Our target is the molybdopterin synthase sulfur carrier subunit from Planctomycetota, and the stretch modelled here reads: MQDNAMQIDPTPLARGNATLRISLFAGMADLAGCRAVEIEWAGGSVALLRSSLAAALPAIEPLLGRSAVAVGGVYATNEATVPCDAEVAIIPPVSGG
The starting binder is an antibody Fv, heavy chain then light, each numbered straight along its own sequence: VH: QVQLQQSGPELEKPGASVKISCKASGYDITDEPMNWVKQSHGKSLEWIGLIILGYDIISYNQKFRGKATLTVDKSSSTAYMDLLSLTSEDSAVYFCARRDLDDMEYDYWGSGTPVTVSS VL: DIELTQSPAIMSASPGEKVTMTCSASSSSDIVHWYQQKSGTSPKRWIYDVSNLASGVPGRFSGSGSGNSYSLTISSVEAEDDATYYCQQIKNGKATFGSGTKVEIK

The two are predicted to dock like this:
């Protein structure tokens, strides 16, 4: 289980932009055409992450809602927090008819 | 062994429609993206679109929206492409091709279906 | 939109010569594939994920590159290598094929 690796910065306006690297697998990677994507991320919910990804990569939107999000190697709910330094993966459902 | 068997050559008049088939064997057609590719005489390859039946996903190259319609009949393991309102610019060889989800490559191709639209 | 420009469009080579062709992408990519197409046939997978040879592809073929520039090299061409070679990538759901390099063996 991964802890939130946040360090409280007493001057948050002094921080630069954070870049979140998101791993994509199987049908998600296929739709995106890449195995990882980087987005600017200041923190937020898994739900916000999904909408940010859909905006950056519209082609993956049809599968995003059915895909699991792992934060720090642990599946997360849409309400869970994704820190700006998280390890994130998007895992689509098994393809089947 | 995976095979993609395409329907034979088509000769059509302008304004007609044609339905091209691609029968898949050796795997479950719902498991991998089925793609269609156009090759005009002596020219490069143009991606038309894909269907991933297992995800209920159909995606088109914008250039071919309204021109091509992709379907799959799971019971016959056959993918179809309908080409509508044919013009001479639609004269080409059309390939079906499976895209492997893991490597994202087109690992198996059909033999191609020539379509000729004559005035 | 993504464009894949291949150079040269056409080349001639004698058996035993080394040939190299390039694929320039307008958008950076991690994943580029190559296909071989002989006249009158369908394309065949040849090199996948930049540098991996498909099953049955002779060891004289190699692929390399990163970012916006990729190459396919044949270390010592043979008569059966007479074909057109296409690079290809997928980005944001769209597959794009390169313009092709036709290799003619004398």
């Amino acid at each position: 289980m991964q802890d939130n690796a946040m360090q409280i910065d007493p001057t948050p306006l002094a921080r630069g932009n954070a870049t979140l690297r998101i791993s994509l697998f199987a049908g998600m990677a296929d739709l995106a055409g890449c195995r990882a994507v980087e987005i600017e991320w200041a923190g937020g919910s898994v739900a916000l992450l999904r909408s940010s990804l859909a905006a950056a990569l519209p082609a993956i939107e049809p599968l995003l809602g059915r895909s699991a999000v792992a934060v720090g190697g642990v599946y997360a709910t849409n309400e869970a927090t994704v820190p700006c330094d998280a390890e994130v993966a998007i895992i689509p459902p098994v393809s089947g008819g | 062994q995976v095979q993609l068997q395409q329907s034979g050559p088509e000769l059509e008049k302008p304004g007609a429609s044609v339905k091209i088939s691609c029968k898949a064997s050796g795997y479950d057609i719902t498991d991998e993206p089925m793609n269609w590719v156009k090759q005009s005489h002596g020219k490069s390859l143009e991606w038309i679109g894909l269907i991933i039946l297992g995800y209920d996903i159909i995606s088109y190259n914008q250039k071919f929206r309204g021109k091509a319609t992709l379907t799959v009949d799971k019971s016959s393991s056959t993918a179809y492409m309908d080409l509508l309102s044919l013009t001479s610019e639609d004269s080409a060889v059309y390939f079906c091709a499976r895209r492997d989800l893991d490597d994202m490559e087109y690992d198996y191709w059909g033999s191609g279906t020539p379509v000729t639209v004559s005035s | 939109d993504i464009e894949l420009t291949q150079s040269p469009a056409i080349m001639s080579a004698s058996p035993g010569e080394k040939v190299t062709m390039t694929c320039s992408a307008s958008s950076s990519s991690d994943i580029v594939h190559w296909y071989q197409q002989k006249s009158g046939t369908s394309p065949k997978r040849w090199i996948y994920d930049v540098s991996n040879l498909a099953s049955g592809v002779p060891g004289r073929f190699s692929g390399s590159g990163s970012g916006n520039s990729y190459s396919l090299t044949i270390s010592s061409v043979e008569a059966e290598d007479d074909a057109t070679y296409y690079c290809q990538q997928i980005k944001n759901g769209k597959a794009t094929f390169g313009s092709g390099t036709k290799v003619e063996i004398k």
Every structure you'll hear about is computed, and so is every change in binding; nothing here has been measured at the bench.

The first variant carries heavy p.Leu53Glu, in CDR-H2. With this replacement in place, the binder is predicted to underperform the best design so far, which is the starting design, and that design stays. Leu53 makes no steady contact with the target, and the model finds no reliable placement for Glu53. So the contacts don't explain the loss. One possibility is that a negative charge simply suits this part of the loop less well than a greasy side chain.

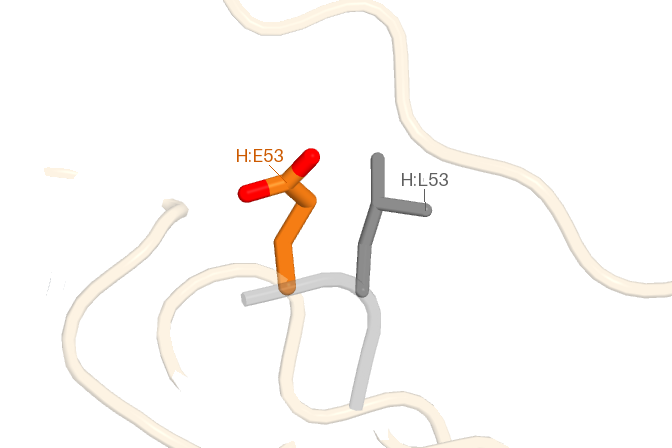
Heavy p.Leu53Glu, with the old side chain in gray and the new one in orange; no target residue, which would be blue, is close enough to be drawn. Dashes in these pictures mark polar contacts in a single prediction; the discussion ignores those that don't recur across predictions.

Next comes light p.Asn92Val, in CDR-L3. For the binder carrying it, the predicted association with the target is strongly disfavored relative to the best design so far, so we still hold the starting design. Asn92 pairs backbone to backbone with the target's Ala32. For Val92 the model offers no trustworthy pose, so we can't say whether that pairing survives. A plausible reading is that a branched, greasy side chain fits poorly where a polar one sat.

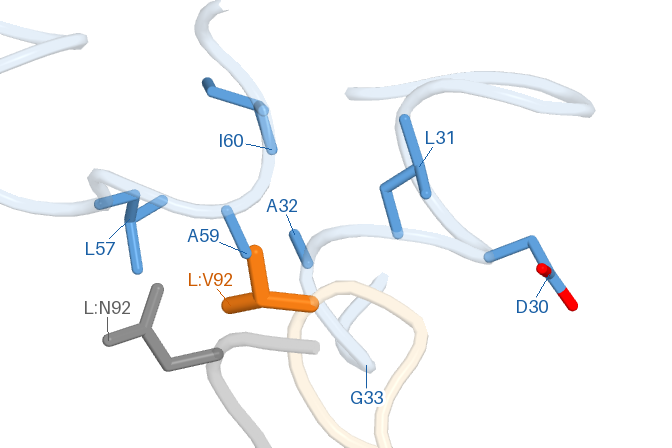
Light p.Asn92Val, laid onto the earlier design's pose, near the target's Leu31, Ala32 and Ala59.

Now heavy p.Arg99Leu, in CDR-H3. In comparison to the best design so far, the binder carrying it shows a clear predicted loss of affinity for the target, and the starting design stays again. Arg99 forms a salt bridge with the target's Asp30. Leucine has no charge to offer that aspartate, which probably accounts for at least part of the loss, although the placement of Leu99 is itself uncertain.

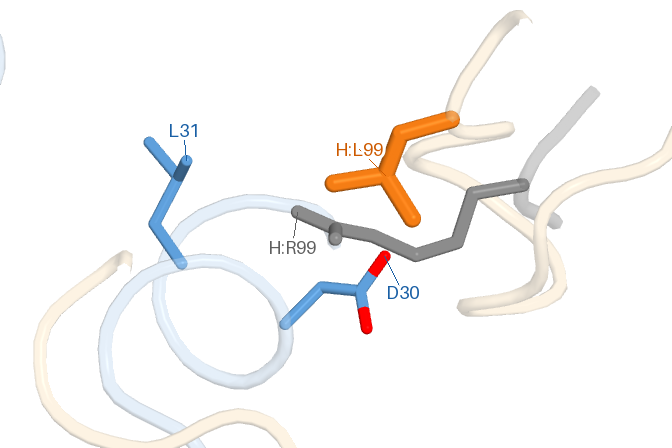
Heavy p.Arg99Leu, beside the target's Asp30 and Leu31.

We stay in CDR-H3 for heavy p.Tyr106Arg. Taken alone, this variant may well bind the target more tightly than the best design so far; the predicted gain is plain, and Arg106 is carried forward. Yet neither Tyr106 nor Arg106 steadily touches the target. What changes is the pose. Heavy Glu32 gains a hydrogen bond to the target's Ser95, and heavy Tyr55 now packs on Pro62 and Arg66. In exchange, Tyr55 loses its hydrogen bonds to Arg66 and Pro93, and heavy Ile57 no longer packs on Leu31. That is a mixed exchange, and it doesn't tell us why arginine helps.

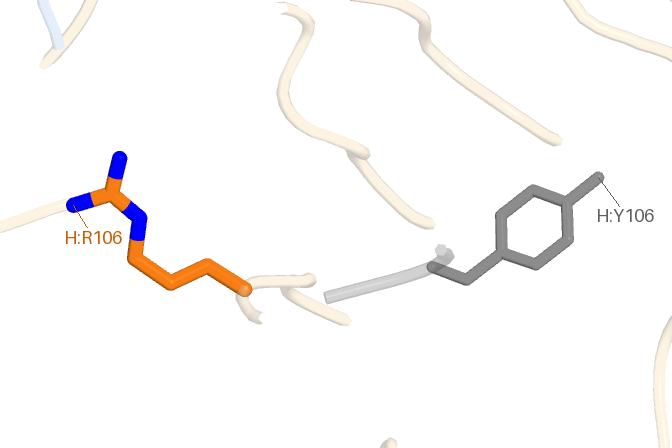
Heavy p.Tyr106Arg, with the old binder laid onto the new pose; no target residue is close enough to be drawn.

On that new background we try heavy p.Leu101Thr, also in CDR-H3. With it in place, the binder is predicted to fall far short of the best design so far, so Leu101 stays. Leu101 does two jobs: its backbone pairs with the backbone of the target's Gly27, and its side chain packs on Leu63. Thr101 has no dependable pose. Since threonine is smaller and more polar, poorer hydrophobic packing is a reasonable suspect.

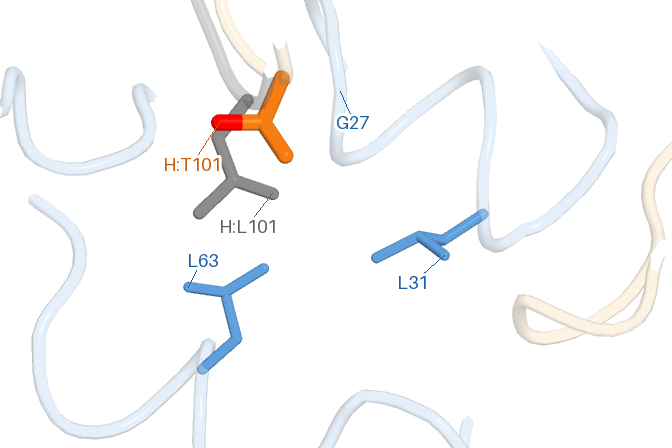
Heavy p.Leu101Thr, laid onto the earlier design's pose, near the target's Gly27, Leu31 and Leu63.

One residue along is heavy p.Asp102Phe. For the binder carrying it, the predicted association with the target is about on par with the best design so far, and the replacement isn't kept. Asp102 only grazes the target's Ala26, Gly27 and Val94, whereas Phe102 packs on Pro92. An aspartate with so little contact probably costs little to remove, but the new aromatic packing brings no visible advantage by itself.

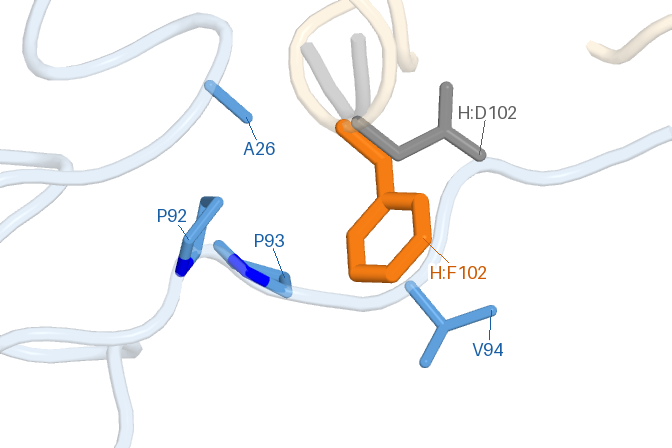
Heavy p.Asp102Phe, near the target's Ala26, Pro92, Pro93 and Val94.

Back on the light chain, the variant is p.Asn92Leu. In comparison to the best design so far, the binder carrying it shows a plain predicted loss of affinity for the target, so Asn92 remains. In this background, the backbone of Asn92 pairs with both Leu31 and Ala32 of the target, and its side chain packs on Ala59. Leu92 keeps only the pairing with Ala32. Elsewhere, light Arg45 gains a salt bridge with the target's Asp30 and light Ile90 packs on Gly33, but these evidently don't compensate. As with valine, a greasy side chain seems less suited here than asparagine.

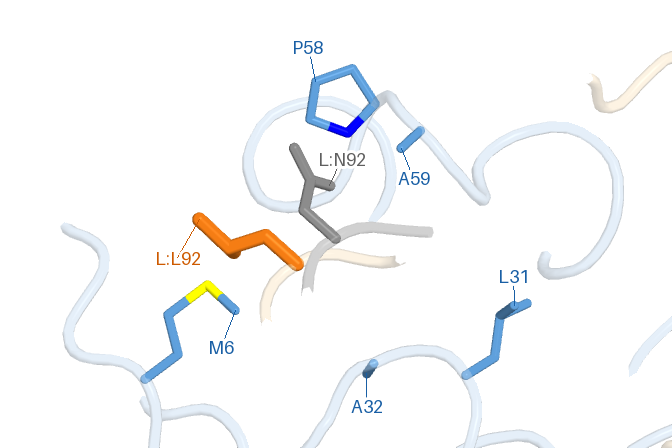
Light p.Asn92Leu, near the target's Leu31, Ala32, Pro58 and Ala59.

The next variant holds two replacements, heavy p.Tyr27Arg in CDR-H1 and heavy p.Gly54Ala in CDR-H2. Taken together, they may well leave the binder holding the target about as tightly as the best design so far, by prediction, and neither is carried forward. Tyr27 brushes the target's Gly96 and Gly97; Arg27 brushes only Gly96. Gly54 lies lightly against Arg66, and the backbone of Ala54 hydrogen-bonds to it. The small contacts at both sites fit a small effect, though the pair can't tell us what each replacement does alone.

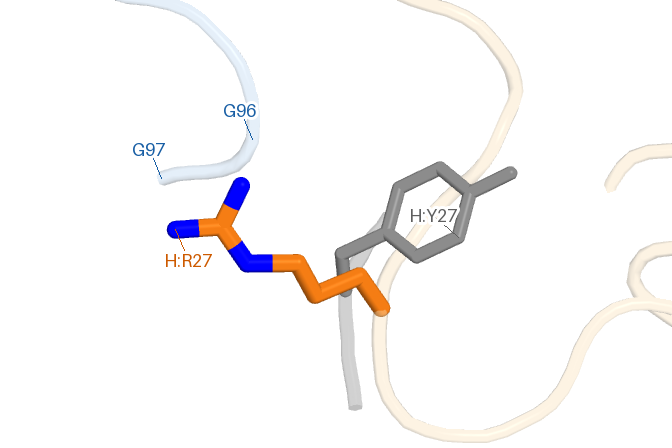
Heavy p.Tyr27Arg, near the target's Gly96 and Gly97.

Another pair follows: heavy p.Gly26Leu, in CDR-H1, with heavy p.Asp102Phe. With both in place, the binder is predicted to underperform the best design so far, and it's set aside. Phe102 packs on the target's Leu63, Pro93 and Ser95, but heavy Glu32 loses its hydrogen bond to Ser95 and Tyr55 no longer packs on Pro93. Gly26 merely grazes Gly97, and Leu26 has no steady contact. Because Phe102 alone came out about level on this same background, the bulkier Leu26 is the likelier culprit, but it hasn't been tested by itself.

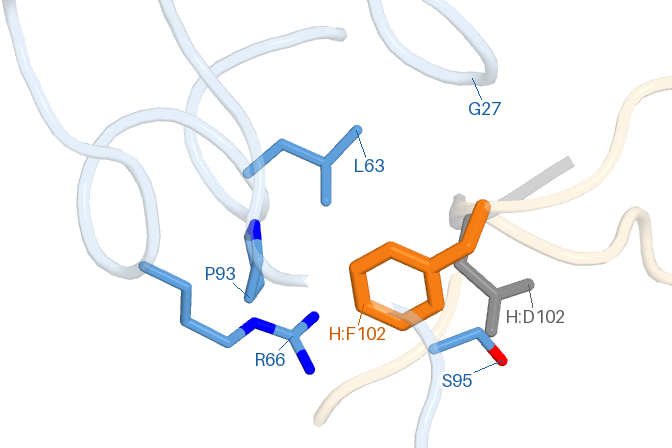
Heavy p.Asp102Phe from this pair, with the old binder laid onto the new pose, near the target's Leu63, Pro93 and Ser95.

We return to CDR-H3 with heavy p.Leu101Gly. For the binder carrying it, the predicted association with the target is heavily disfavored relative to the best design so far, and Leu101 stays. Glycine could in principle still offer a backbone to Gly27, but it has no side chain to pack on Leu63. That missing bulk probably matters, although the model can't place Gly101 with any assurance.

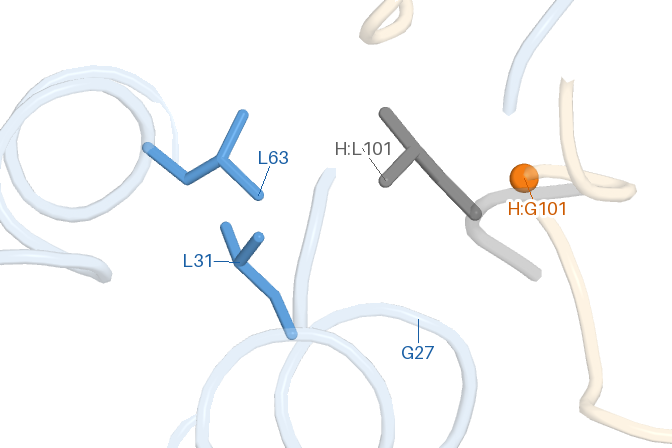
Heavy p.Leu101Gly, near the target's Gly27, Leu31 and Leu63.

In CDR-H2, we take heavy p.Ile52Thr. In comparison to the best design so far, the binder carrying it shows a plain predicted loss of affinity for the target, so Ile52 is retained. Ile52 lightly touches the target's Leu31, while Thr52 packs on Pro62 in a shifted pose. Heavy Glu32 and Asp102 both gain salt bridges with Arg66, and heavy Leu101 packs on Leu31. Against that, Glu32 gives up Ser95, and Tyr55 stops packing on Leu63 and Arg66. The new charge pairs apparently don't repay the lost packing.

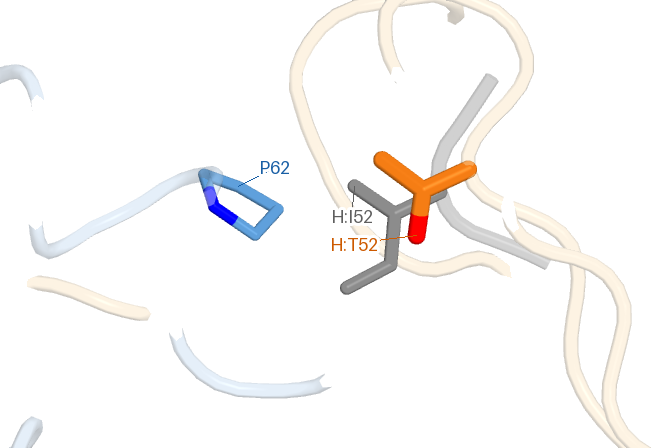
Heavy p.Ile52Thr, with the old binder laid onto the new pose, near the target's Pro62.

Here we have one replacement on each chain, heavy p.Leu101His and light p.Ile31His, the latter in CDR-L1. Taken as a pair, they may well bind the target far less tightly than the best design so far, by prediction, and both are dropped. Leu101 has the Gly27 pairing and Leu63 packing we've seen; light Ile31 packs on the target's Ala29, Gly33, Cys34 and Arg35. Neither histidine gets a reliable pose. Exchanging two greasy side chains for more polar rings plausibly hurts, but the blame can't be divided between them.

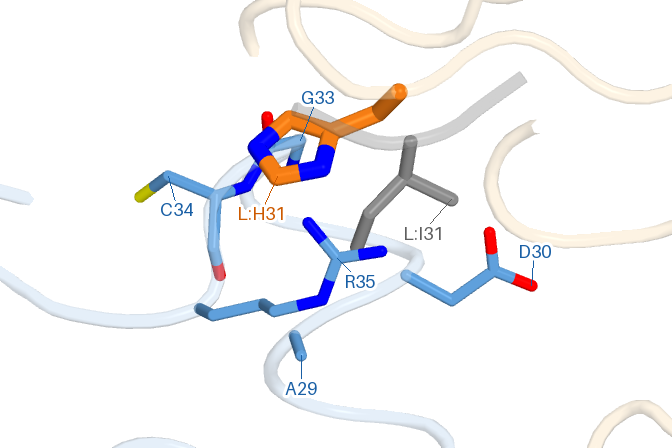
Light p.Ile31His from this pair, laid onto the earlier design's pose, near the target's Ala29, Asp30, Gly33, Cys34 and Arg35.

Another pair spans both chains: heavy p.Asp102Phe with light p.Gly93Leu, in CDR-L3. With both in place, the binder is predicted to outperform the best design so far, plainly, and both are carried forward. Phe102 packs on the target's Pro92, Pro93 and Val94. Leu93 keeps glycine's backbone pairing with Leu31 and adds side-chain packing on Leu31 and Ile60, while light Ile31 gives up Cys34. Since Phe102 alone was about neutral on this background, Leu93's added hydrophobic contact is the likelier source of the gain, though the two may also be helping each other.

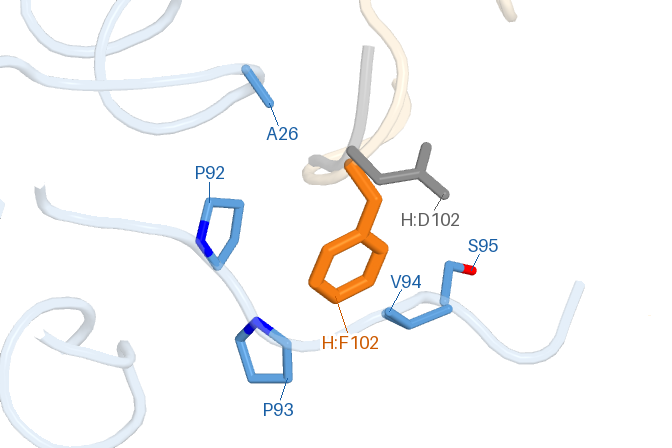
Heavy p.Asp102Phe from this pair, near the target's Ala26, Pro92, Pro93 and Val94.

With those two aboard, the variant is heavy p.Leu101Ser. For the binder carrying it, the predicted association with the target is strongly disfavored relative to the best design so far, and Leu101 remains. It still pairs with Gly27 and packs on Leu63 before the change; Ser101 has no settled pose. Serine is small and polar, so the same suspicion applies as for threonine: too little greasy bulk.

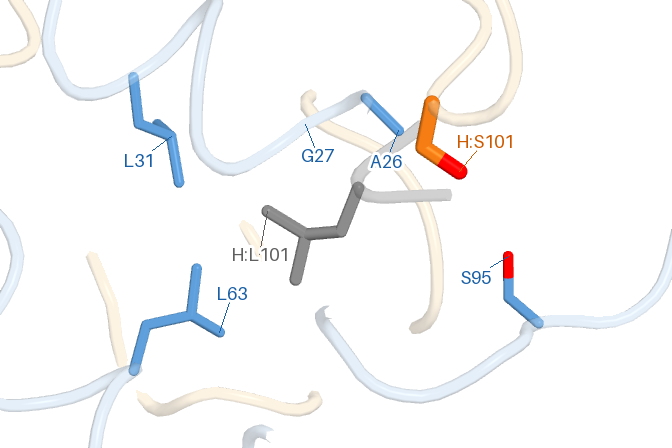
Heavy p.Leu101Ser, near the target's Ala26, Gly27, Leu31 and Leu63.

Further along CDR-H3 is heavy p.Met104Leu. In comparison to the best design so far, the binder carrying it shows a plain predicted gain in affinity for the target, and Leu104 is carried forward. Both side chains pack on the target's Ala26 and Asp30, so the list of contacts doesn't separate them. Leucine's more compact shape may fit better, but that is only a guess.

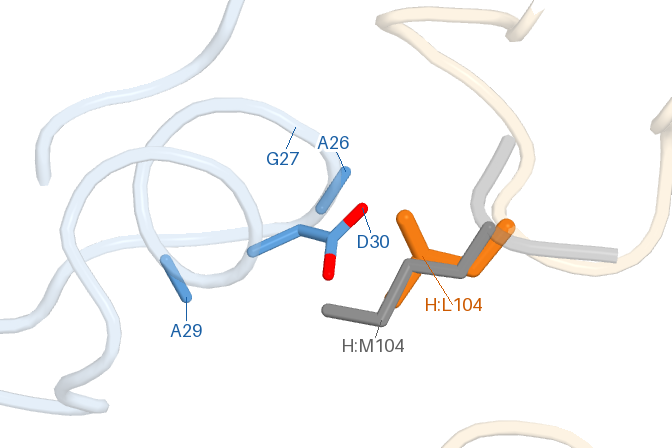
Heavy p.Met104Leu, near the target's Ala26, Gly27, Ala29 and Asp30.

At the same position, we then try heavy p.Leu104His. Taken alone, this variant may well bind the target far less tightly than the best design so far, by prediction, and Leu104 stays. His104 still packs on Ala26 and Asp30, and its side chain even adds a hydrogen bond to the backbone of Ala26. That extra bond evidently isn't enough, which suggests the spot prefers a purely greasy side chain to a polar ring.

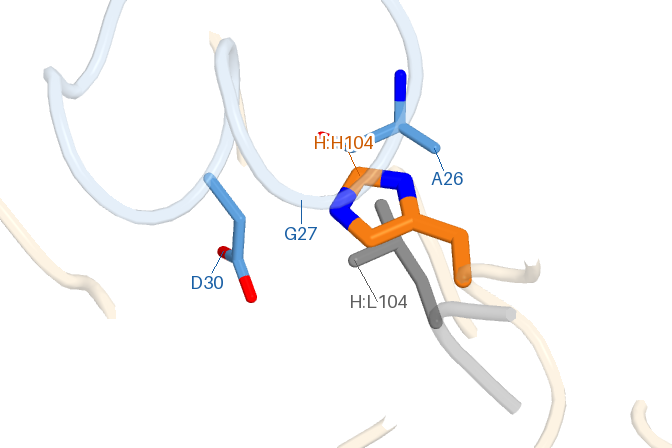
Heavy p.Leu104His, near the target's Ala26, Gly27 and Asp30.

The overall best therefore carries heavy p.Tyr106Arg, p.Asp102Phe and p.Met104Leu with light p.Gly93Leu, and is predicted to bind far better than the start: VH: QVQLQQSGPELEKPGASVKISCKASGYDITDEPMNWVKQSHGKSLEWIGLIILGYDIISYNQKFRGKATLTVDKSSSTAYMDLLSLTSEDSAVYFCARRDLFDLERDYWGSGTPVTVSS VL: DIELTQSPAIMSASPGEKVTMTCSASSSSDIVHWYQQKSGTSPKRWIYDVSNLASGVPGRFSGSGSGNSYSLTISSVEAEDDATYYCQQIKNLKATFGSGTKVEIK

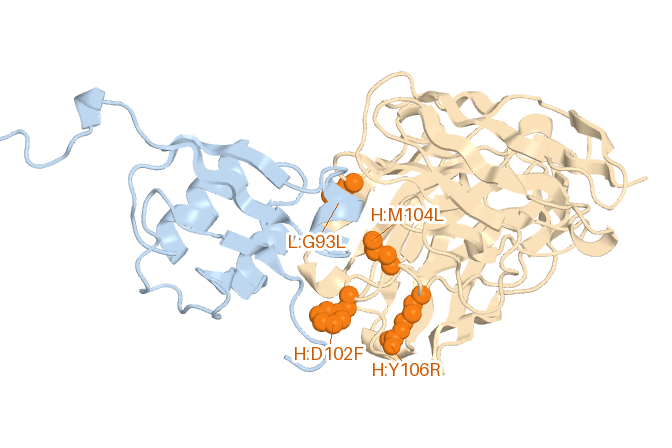
The whole final complex, with the target in pale blue, the binder in pale orange and the side chains that differ from the start as orange spheres.

So what does this target want from a binder? The predictions favor greasy side chains at the centre of CDR-H3. Heavy 101 wants leucine, beside Gly27 and Leu63: threonine, glycine and serine all cost heavily, as did histidine in a pair. Heavy 104 wants leucine over methionine, and certainly over histidine, against Ala26 and Asp30. Between them in the sequence, heavy 102 is more forgiving, with aspartate and phenylalanine about equal when compared directly.

Heavy 99 should keep its positive charge for the target's Asp30. Heavy 106 favors arginine over tyrosine, for reasons the contacts don't reveal. In CDR-H2, keep isoleucine rather than threonine at 52, and avoid glutamate at 53. Leucine at heavy 26 is best avoided too, though that warning rests on a pair.

On the light chain, keep asparagine at 92, beside Leu31, Ala32 and Ala59, rather than valine or leucine. Leucine at 93 looks favorable against Leu31 and Ile60, with the caution that it arrived alongside Phe102. Light Asp49, in a salt bridge with the target's Arg35, and heavy Tyr55, packed on Pro62, Leu63 and Arg66, also help carry the final modelled interface. Neither was varied, so keeping them is prudent rather than proven. The broad lesson is to match the charges at Asp30 and Arg35, fill the greasy surface around them, and not expect a new polar contact to pay for lost hydrophobic fit.